The target is a protein adenylyltransferase.

Target sequence: MKREQALKLLREHKQEFEEQYGITRLGIFGSVARDEAVDSSDVDVVVEMPPDMFARVSLKEELETIFRSKVDLVRYWRRMNHYLKRRIDREAYYV

Starting nanobody, numbered sequentially along the chain: QVQLQESGGGLVQAGGSLRLSCAASGRTSGVKIMAWFRQTPGKEREFVAAISLSGGATLYADSVKGRLTISRGNAKNTVSLQMNVLKPDDTAVYYCAALEERDGRLVYYWGQGTQVTVSS

Predicted structure:
Amino acid sequence: MKREQALKLLREHKQEFEEQYGITRLGIFGSVARDEAVDSSDVDVVVEMPPDMFARVSLKEELETIFRSKVDLVRYWRRMNHYLKRRIDREAYYV
Amino acid sequence: QVQLQESGGGLVQAGGSLRLSCAASGRTSGVKIMAWFRQTPGKEREFVAAISLSGGATLYADSVKGRLTISRGNAKNTVSLQMNVLKPDDTAVYYCAALEERDGRLVYYWGQGTQVTVSS
């Protein structure tokens, strides 16, 4: 999946996700964001949203349907792993 | 570190019922959600249902709403899946999963699966 394709799909659903899940930021990172993804690559998605684990299960399942790919859904938060946080801060494209 | 034991699979005629059970053991203190997935040969594993262990909130795939019911069992970290009005399309290996969160990610632990076969 190409970066632009993933961003387009996220933009098309962003408002629905904001209303349904309380998302305040939505983006991609990792190999898709770098345009280095292969067909077997997961889509790395980053969100800012309330710490509702159930909502994240639901959102992940919706995203996997939308992308037709496995999704690694990461909630961005203040005390997350610092290497992952720095990677997201450097690589992420938000919609 | 989390072990899952499924049971209750088998052969049933269309329109029939089955009840699957799953118990999680090992390092379960971080497990907050238990879930069922299913897989037919040649297809990706498909989400079926999930339940929060603390609050009992449930989530279902659209394809199973109204026919399948997930519930918490009597023992700690035990869930069941009541399957009613079964159709041949429900034939699959059903996997139990336990979910915890680490570093903002969902971490899945999987059982070995139990076969459900629905004959016409």
């Amino acid at each position: 999946m190409k970066r632009e394709q993933a961003l387009k799909l996220l933009r098309e659903h962003k408002q629905e996700f904001e209303e349904q899940y309380g998302i305040t930021r939505l983006g991609i990172f990792g190999s898709v964001a770098r345009d280095e993804a292969v067909d077997s690559s997961d889509v790395d998605v980053v969100v800012e949203m309330p710490p509702d684990m159930f909502a994240r299960v639901s959102l992940k399942e919706e995203l996997e349907t939308i992308f037709r790919s496995k999704v690694d859904l990461v909630r961005y938060w203040r005390r997350m792993n610092h290497y992952l946080k720095r990677r997201i801060d450097r690589e992420a494209y938000y919609v | 570190q989390v072990q899952l034991q499924e049971s209750g699979g088998g052969l049933v005629q269309a329109g029939g019922s089955l009840r699957l059970s799953c118990a999680a053991s090992g390092r379960t203190s971080g497990v907050k959600i238990m879930a069922w997935f299913r897989q037919t040969p040649g297809k990706e594993r498909e989400f079926v249902a999930a339940i929060s262990l603390s609050g009992g909130a449930t989530l279902y795939a659209d394809s199973v709403k109204g026919r399948l019911t997930i519930s918490r069992g009597n023992a700690k970290n035990t869930v069941s899946l009541q399957m009613n009005v079964l159709k041949p399309d429900d034939t699959a290996v059903y996997y139990c999963a336990a979910l915890e969160e680490r570093d903002g990610r969902l971490v899945y632990y999987w059982g070995q699966g139990t076969q459900v076969t629905v004959s016409s």

All structures and binding outcomes here are computational predictions, and none has been measured.

## Trial 1: Position 108

What does Tyr108Asp do in the binder's CDR3?

Result: It is predicted to be deleterious, so the starting design remains the baseline. Tyr108 rests against the target's Lys60. Aspartate might seem a natural partner for lysine, but the variant cannot be placed reliably, leaving the cause uncertain.

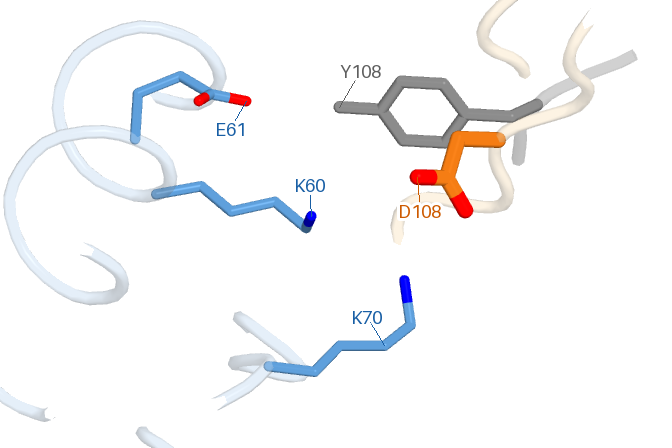
Tyr108Asp near target Lys60, Glu61 and Lys70, with the old side chain gray, the new one orange and target residues blue. Here and below, any dashes link polar atoms that lie close in one sampled model; the text counts only contacts that most of the models share.

## Trial 2: Positions 33 and 59

How does Ile33Val/Leu59Tyr, spanning CDR1 and CDR2, fare?

Result: The pair is inferior by the score. The binder docks differently: residue 33 keeps the target's Phe54 but trades Met53 for Val57, while residue 59 keeps Val57 but leaves Phe54 and Ser58 for Lys60. Neither substitution can be blamed individually.

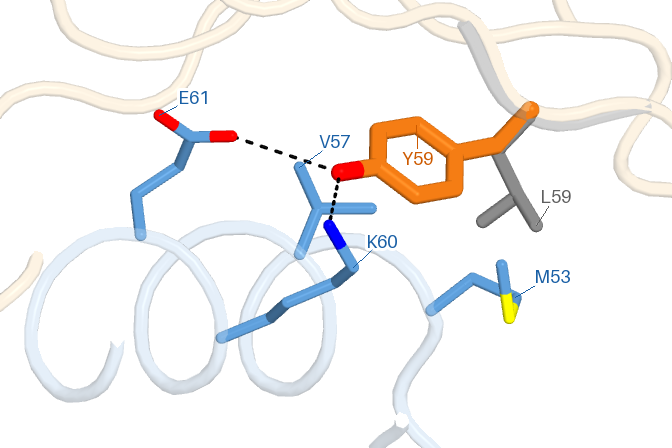
Leu59Tyr near target Met53, Val57, Lys60 and Glu61, with the old binder overlaid on the new pose.

## Trial 3: Positions 99 and 101

What if CDR3 takes two shorter side chains, Leu99Val/Glu101Asp?

Result: This is predicted to be beneficial and becomes the baseline. Leu99 only grazes the target's Met53 and Val57, whereas valine sits against Met53. Asp101 keeps glutamate's Met53 contact and salt bridge to target Arg56, although binder Leu59 loses Val57. Compact side chains may fit better here, but the credit belongs to the pair.

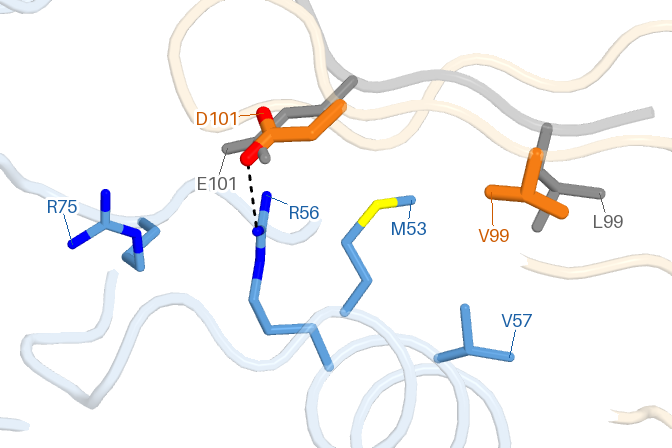
Leu99Val/Glu101Asp near target Met53, Arg56, Val57 and Arg75.

## Trial 4: Positions 57 and 99

What follows from Ala57Ser/Val99Leu?

Result: The prediction is deleterious. In CDR2, serine contacts the target's Phe54 as alanine does. The restored Leu99 again only skims Met53 and Val57, while binder Leu59 regains Val57. Looser packing on Met53 could explain the decline, though the serine may contribute.

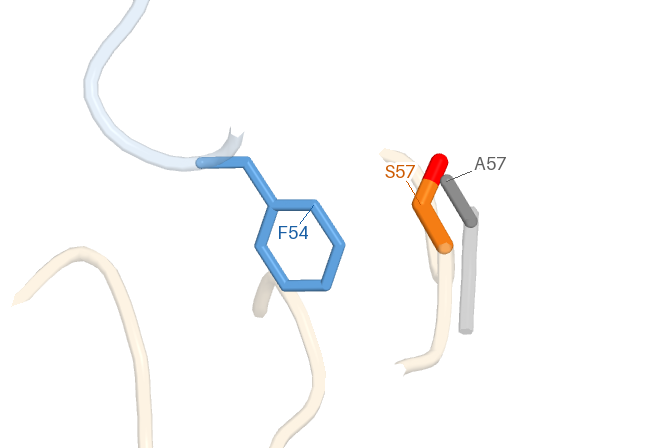
Ala57Ser beside target Phe54.

## Trial 5: Position 106

Does moving a branch point matter, as in CDR3's Leu106Ile?

Result: The variant is far inferior by the score. Both isomers lie against the target's Arg56 and Val57, so the contacts do not explain the drop.

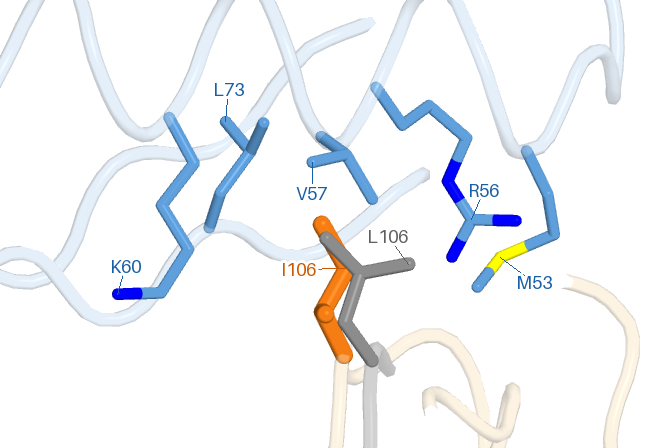
Leu106Ile among target Met53, Arg56, Val57, Lys60 and Leu73.

## Trial 6: Position 32

How does CDR1 respond to Lys32Pro?

Result: Proline is predicted to be beneficial and joins the baseline. Both residues contact the target's Met53. Proline removes a charge beside this hydrophobic side chain and restricts the backbone, which may hold the loop in a useful shape.

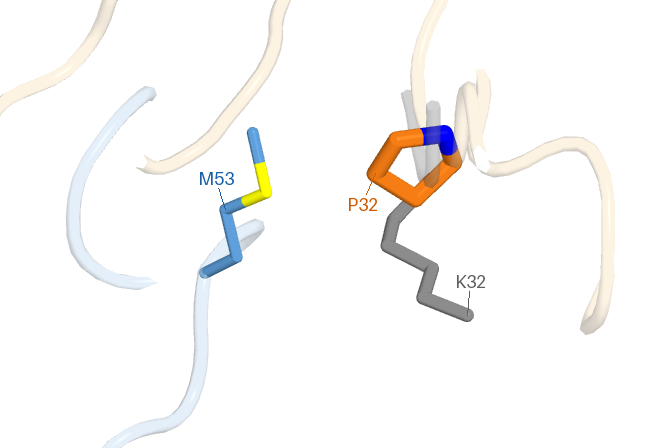
Lys32Pro beside target Met53.

## Trial 7: Position 103

What happens when Asp103Leu makes CDR3 more hydrophobic?

Result: It is predicted to be neutral and is not kept. In this baseline, aspartate only brushes the target's Trp77, Arg79, Met80 and Asn81. Leucine settles against Trp77, with a backbone hydrogen bond to it, yet the closer contact brings no net advantage.

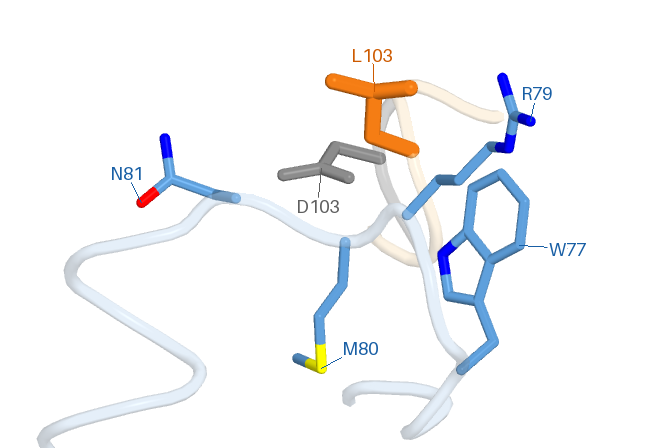
Asp103Leu near target Trp77, Arg79, Met80 and Asn81.

## Trial 8: Position 32

How does Pro32Ile compare with the baseline?

Result: It is predicted to be strongly deleterious. Isoleucine still touches the target's Met53; elsewhere, binder Ile33 gains target Val57 and binder Ser52 loses Phe54. Since both lysine and isoleucine trail proline, backbone shape probably matters more than hydrophobicity alone.

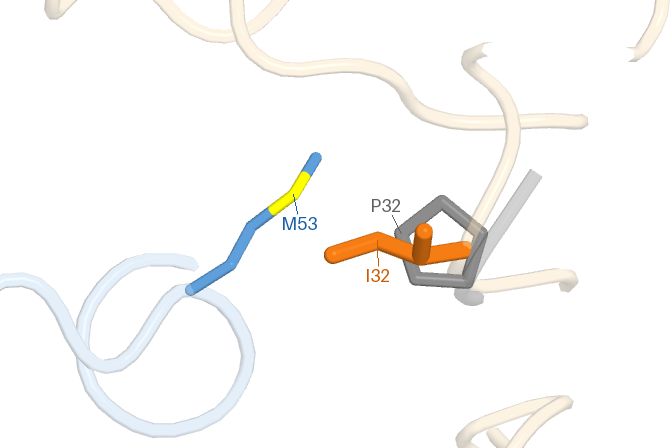
Pro32Ile beside target Met53.

## Trial 9: Position 101

What does an aromatic ring do in Asp101Phe?

Result: By the score, it is far inferior. Aspartate touches the target's Met53 and pairs with Arg56. Phenylalanine cannot form that salt bridge and may be too bulky, but no dependable pose emerges to show this.

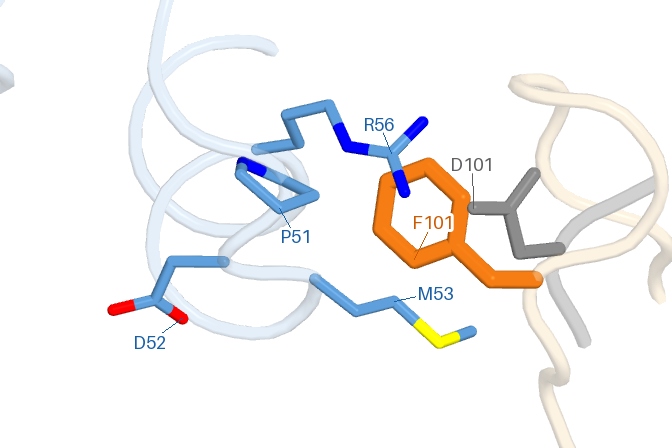
Asp101Phe, overlaid on the earlier design's pose, near target Pro51, Asp52, Met53 and Arg56.

## Trial 10: Position 57

What comes of adding a positive charge with Ala57Arg?

Result: Arginine is predicted to be beneficial and is carried forward. It keeps alanine's contact with the target's Phe54 and reaches target Asp52 to form a salt bridge, the likely source of the gain. Binder Ile33 also picks up target Val57.

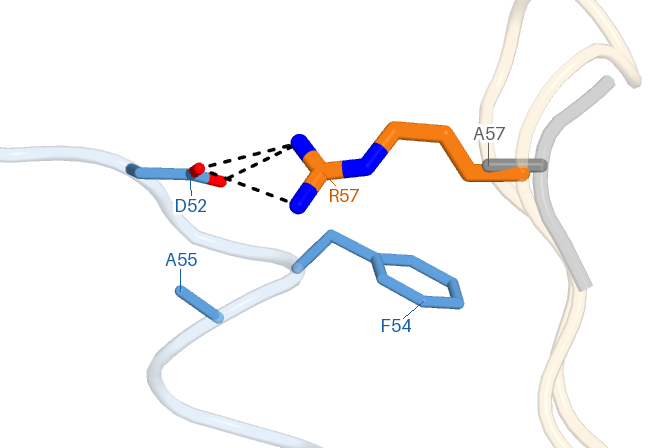
Ala57Arg near target Asp52, Phe54 and Ala55.

## Trial 11: Position 52

What is the effect of Ser52Asp in the binder's CDR2?

Result: The prediction is neutral, so serine stays. Both side chains lie against the target's Phe54, and the added charge finds no partner on the target.

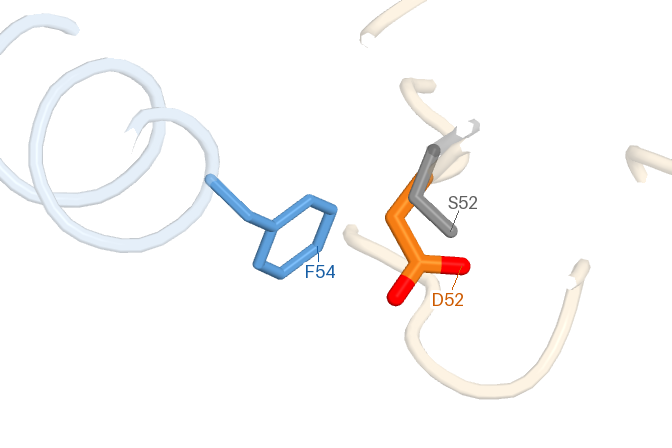
Ser52Asp beside target Phe54.

## Trial 12: Position 101

How does a ring bearing a hydroxyl fare, in Asp101Tyr?

Result: It is predicted to be strongly deleterious. As with phenylalanine, no trustworthy pose replaces the one in which aspartate meets the target's Met53 and Arg56. Together, these trials suggest that large aromatic residues suit this position poorly.

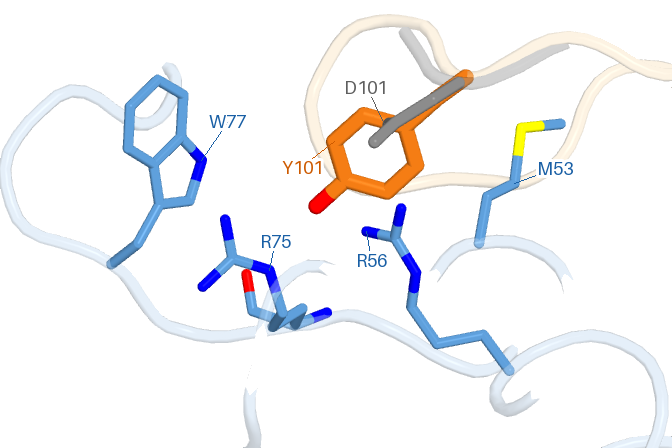
Asp101Tyr near target Met53, Arg56, Arg75 and Trp77.

## Trial 13: Position 58

What does Thr58Asp do in CDR2?

Result: It is level with the baseline by the score and is not adopted. Either residue makes only glancing contact with the target's Phe54. Binder Ile33 loses target Val57 at no apparent cost.

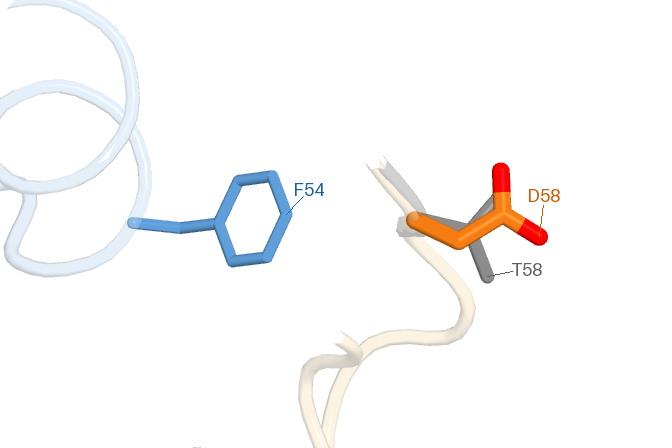
Thr58Asp near target Phe54.

## Trial 14: Position 58

And what of Thr58Val, which swaps a hydroxyl for a methyl group?

Result: This is also predicted to be neutral. Valine, like threonine, stays at the fringe of the target's Phe54, probably too distant for its hydrophobicity to count.

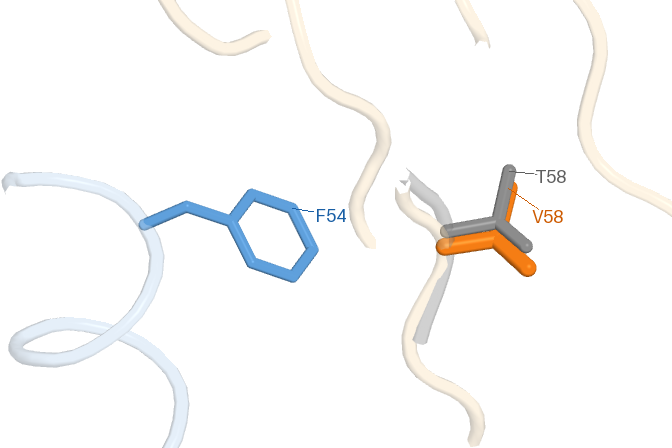
Thr58Val near target Phe54.

## Trial 15: Positions 101 and 106

How do the CDR3 substitutions Asp101Ser/Leu106Ile behave together?

Result: The pair is predicted to be neutral and is not retained. Ser101 keeps the target's Met53 and replaces the Arg56 salt bridge with a hydrogen bond. Ile106 adds Met53 to leucine's contacts with Arg56, Val57 and Lys60, while binder Ile33 loses Val57 and Tyr108 loses Lys60. Leu106Ile alone fares far worse in trial 5, but the baseline has since changed, so serine cannot be assumed to compensate.

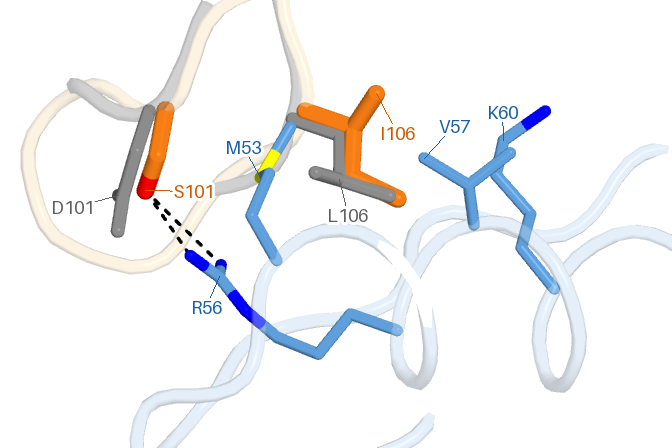
Asp101Ser/Leu106Ile near target Met53, Arg56, Val57 and Lys60.

## Trial 16: Position 58

What happens when Thr58Gly removes the side chain?

Result: The score is essentially unchanged, and threonine stays. Glycine remains just as marginal to the target's Phe54, while contact with target Val57 passes from binder Ile33 to Leu59. This side chain appears to contribute little.

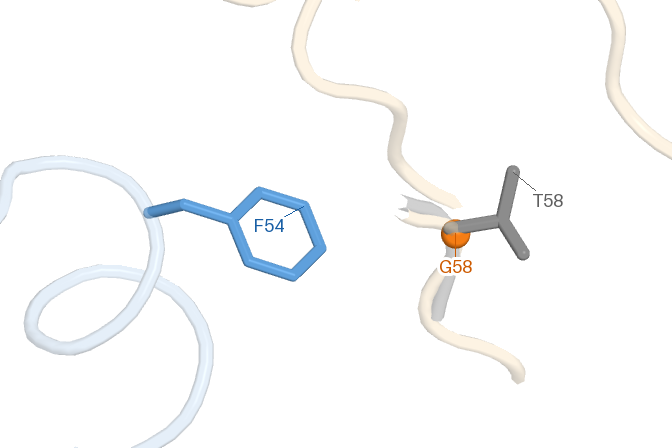
Thr58Gly near target Phe54.

## Trial 17: Positions 52 and 108

What does the binder make of Ser52Phe/Tyr108Gln?

Result: The combination is far inferior by the score. Binder Phe52 still meets the target's Phe54, and Gln108 hydrogen-bonds to Lys60 where tyrosine packs against it. Binder Phe37 gains Glu61 and Ala50 gains Phe54, while Ile33 loses Val57. Crowding at 52 or losing the ring at 108 could be responsible; the trial cannot separate them.

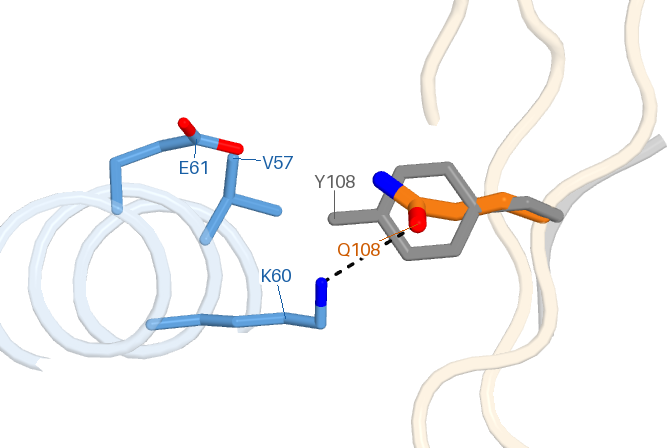
Tyr108Gln near target Val57, Lys60 and Glu61.

## Trial 18: Position 52

How does Ser52Gly fare?

Result: It is predicted to be neutral and is set aside. Glycine retains only a faint contact with the target's Phe54, suggesting that serine's closer packing adds little.

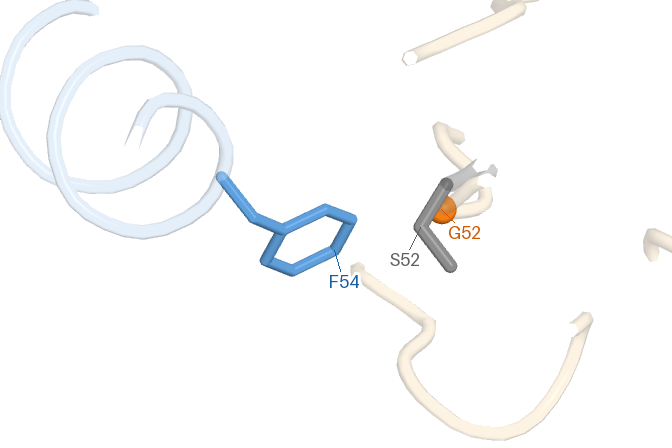
Ser52Gly beside target Phe54.

## Trial 19: Position 105

What follows when Arg105Ile removes a charge from CDR3?

Result: The predicted effect is neutral, and arginine stays. It forms a salt bridge with the target's Asp72 and contacts Val74 and Leu84, but also lies near the positive Arg87. Isoleucine keeps only Leu84, so relief from repulsion may offset the lost interactions.

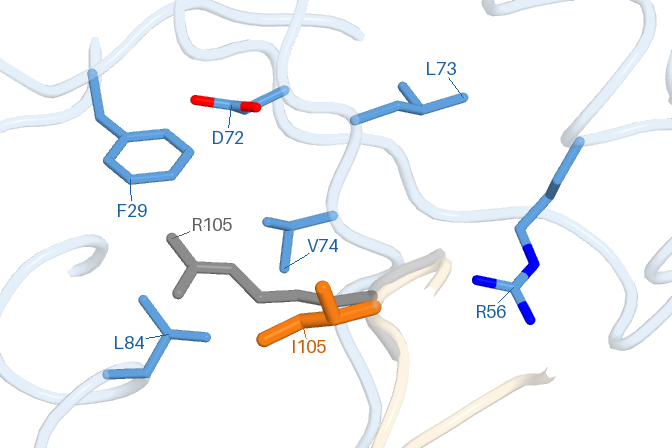
Arg105Ile near target Phe29, Arg56, Asp72, Leu73, Val74 and Leu84.

## What the target wants

The best design is the baseline from trial 10, carrying Lys32Pro/Ala57Arg/Leu99Val/Glu101Asp. It is far superior to the start by the score, and its interface is predicted with confidence.

Final sequence: QVQLQESGGGLVQAGGSLRLSCAASGRTSGVPIMAWFRQTPGKEREFVAAISLSGGRTLYADSVKGRLTISRGNAKNTVSLQMNVLKPDDTAVYYCAAVEDRDGRLVYYWGQGTQVTVSS

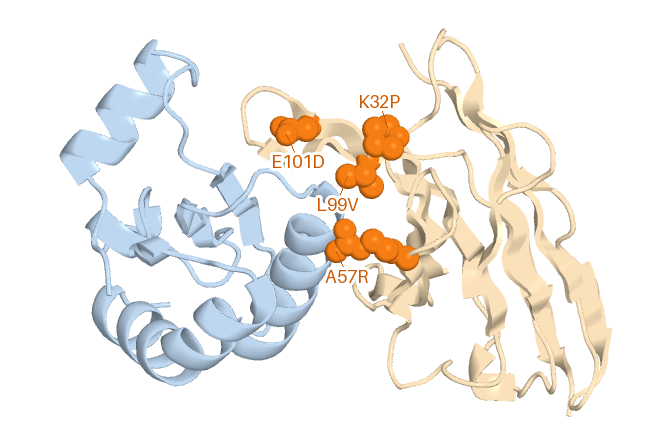
The final complex, with the target pale blue, the binder pale orange and side chains that differ from the start as orange spheres.

The predictions favor covering the target's hydrophobic helical patch of Met53, Phe54 and Val57 with the binder's Pro32, Ile33, Leu59, Val99 and Leu106. Around it, they favor arginine at binder position 57 to reach target Asp52, and a short polar residue at 101 to meet Arg56, with aspartate the best supported. Binder Tyr108 and framework Phe47 rest on target Lys60 and Glu61, while the backbone of binder Gly104 hydrogen-bonds to Arg56 and Arg75.

Binder positions 58, 103 and 105 tolerate the substitutions tried, and 52 accepts small residues. The predictions argue against aromatics at 101, isoleucine at 32 and aspartate at 108, and they advise caution with isoleucine at 106.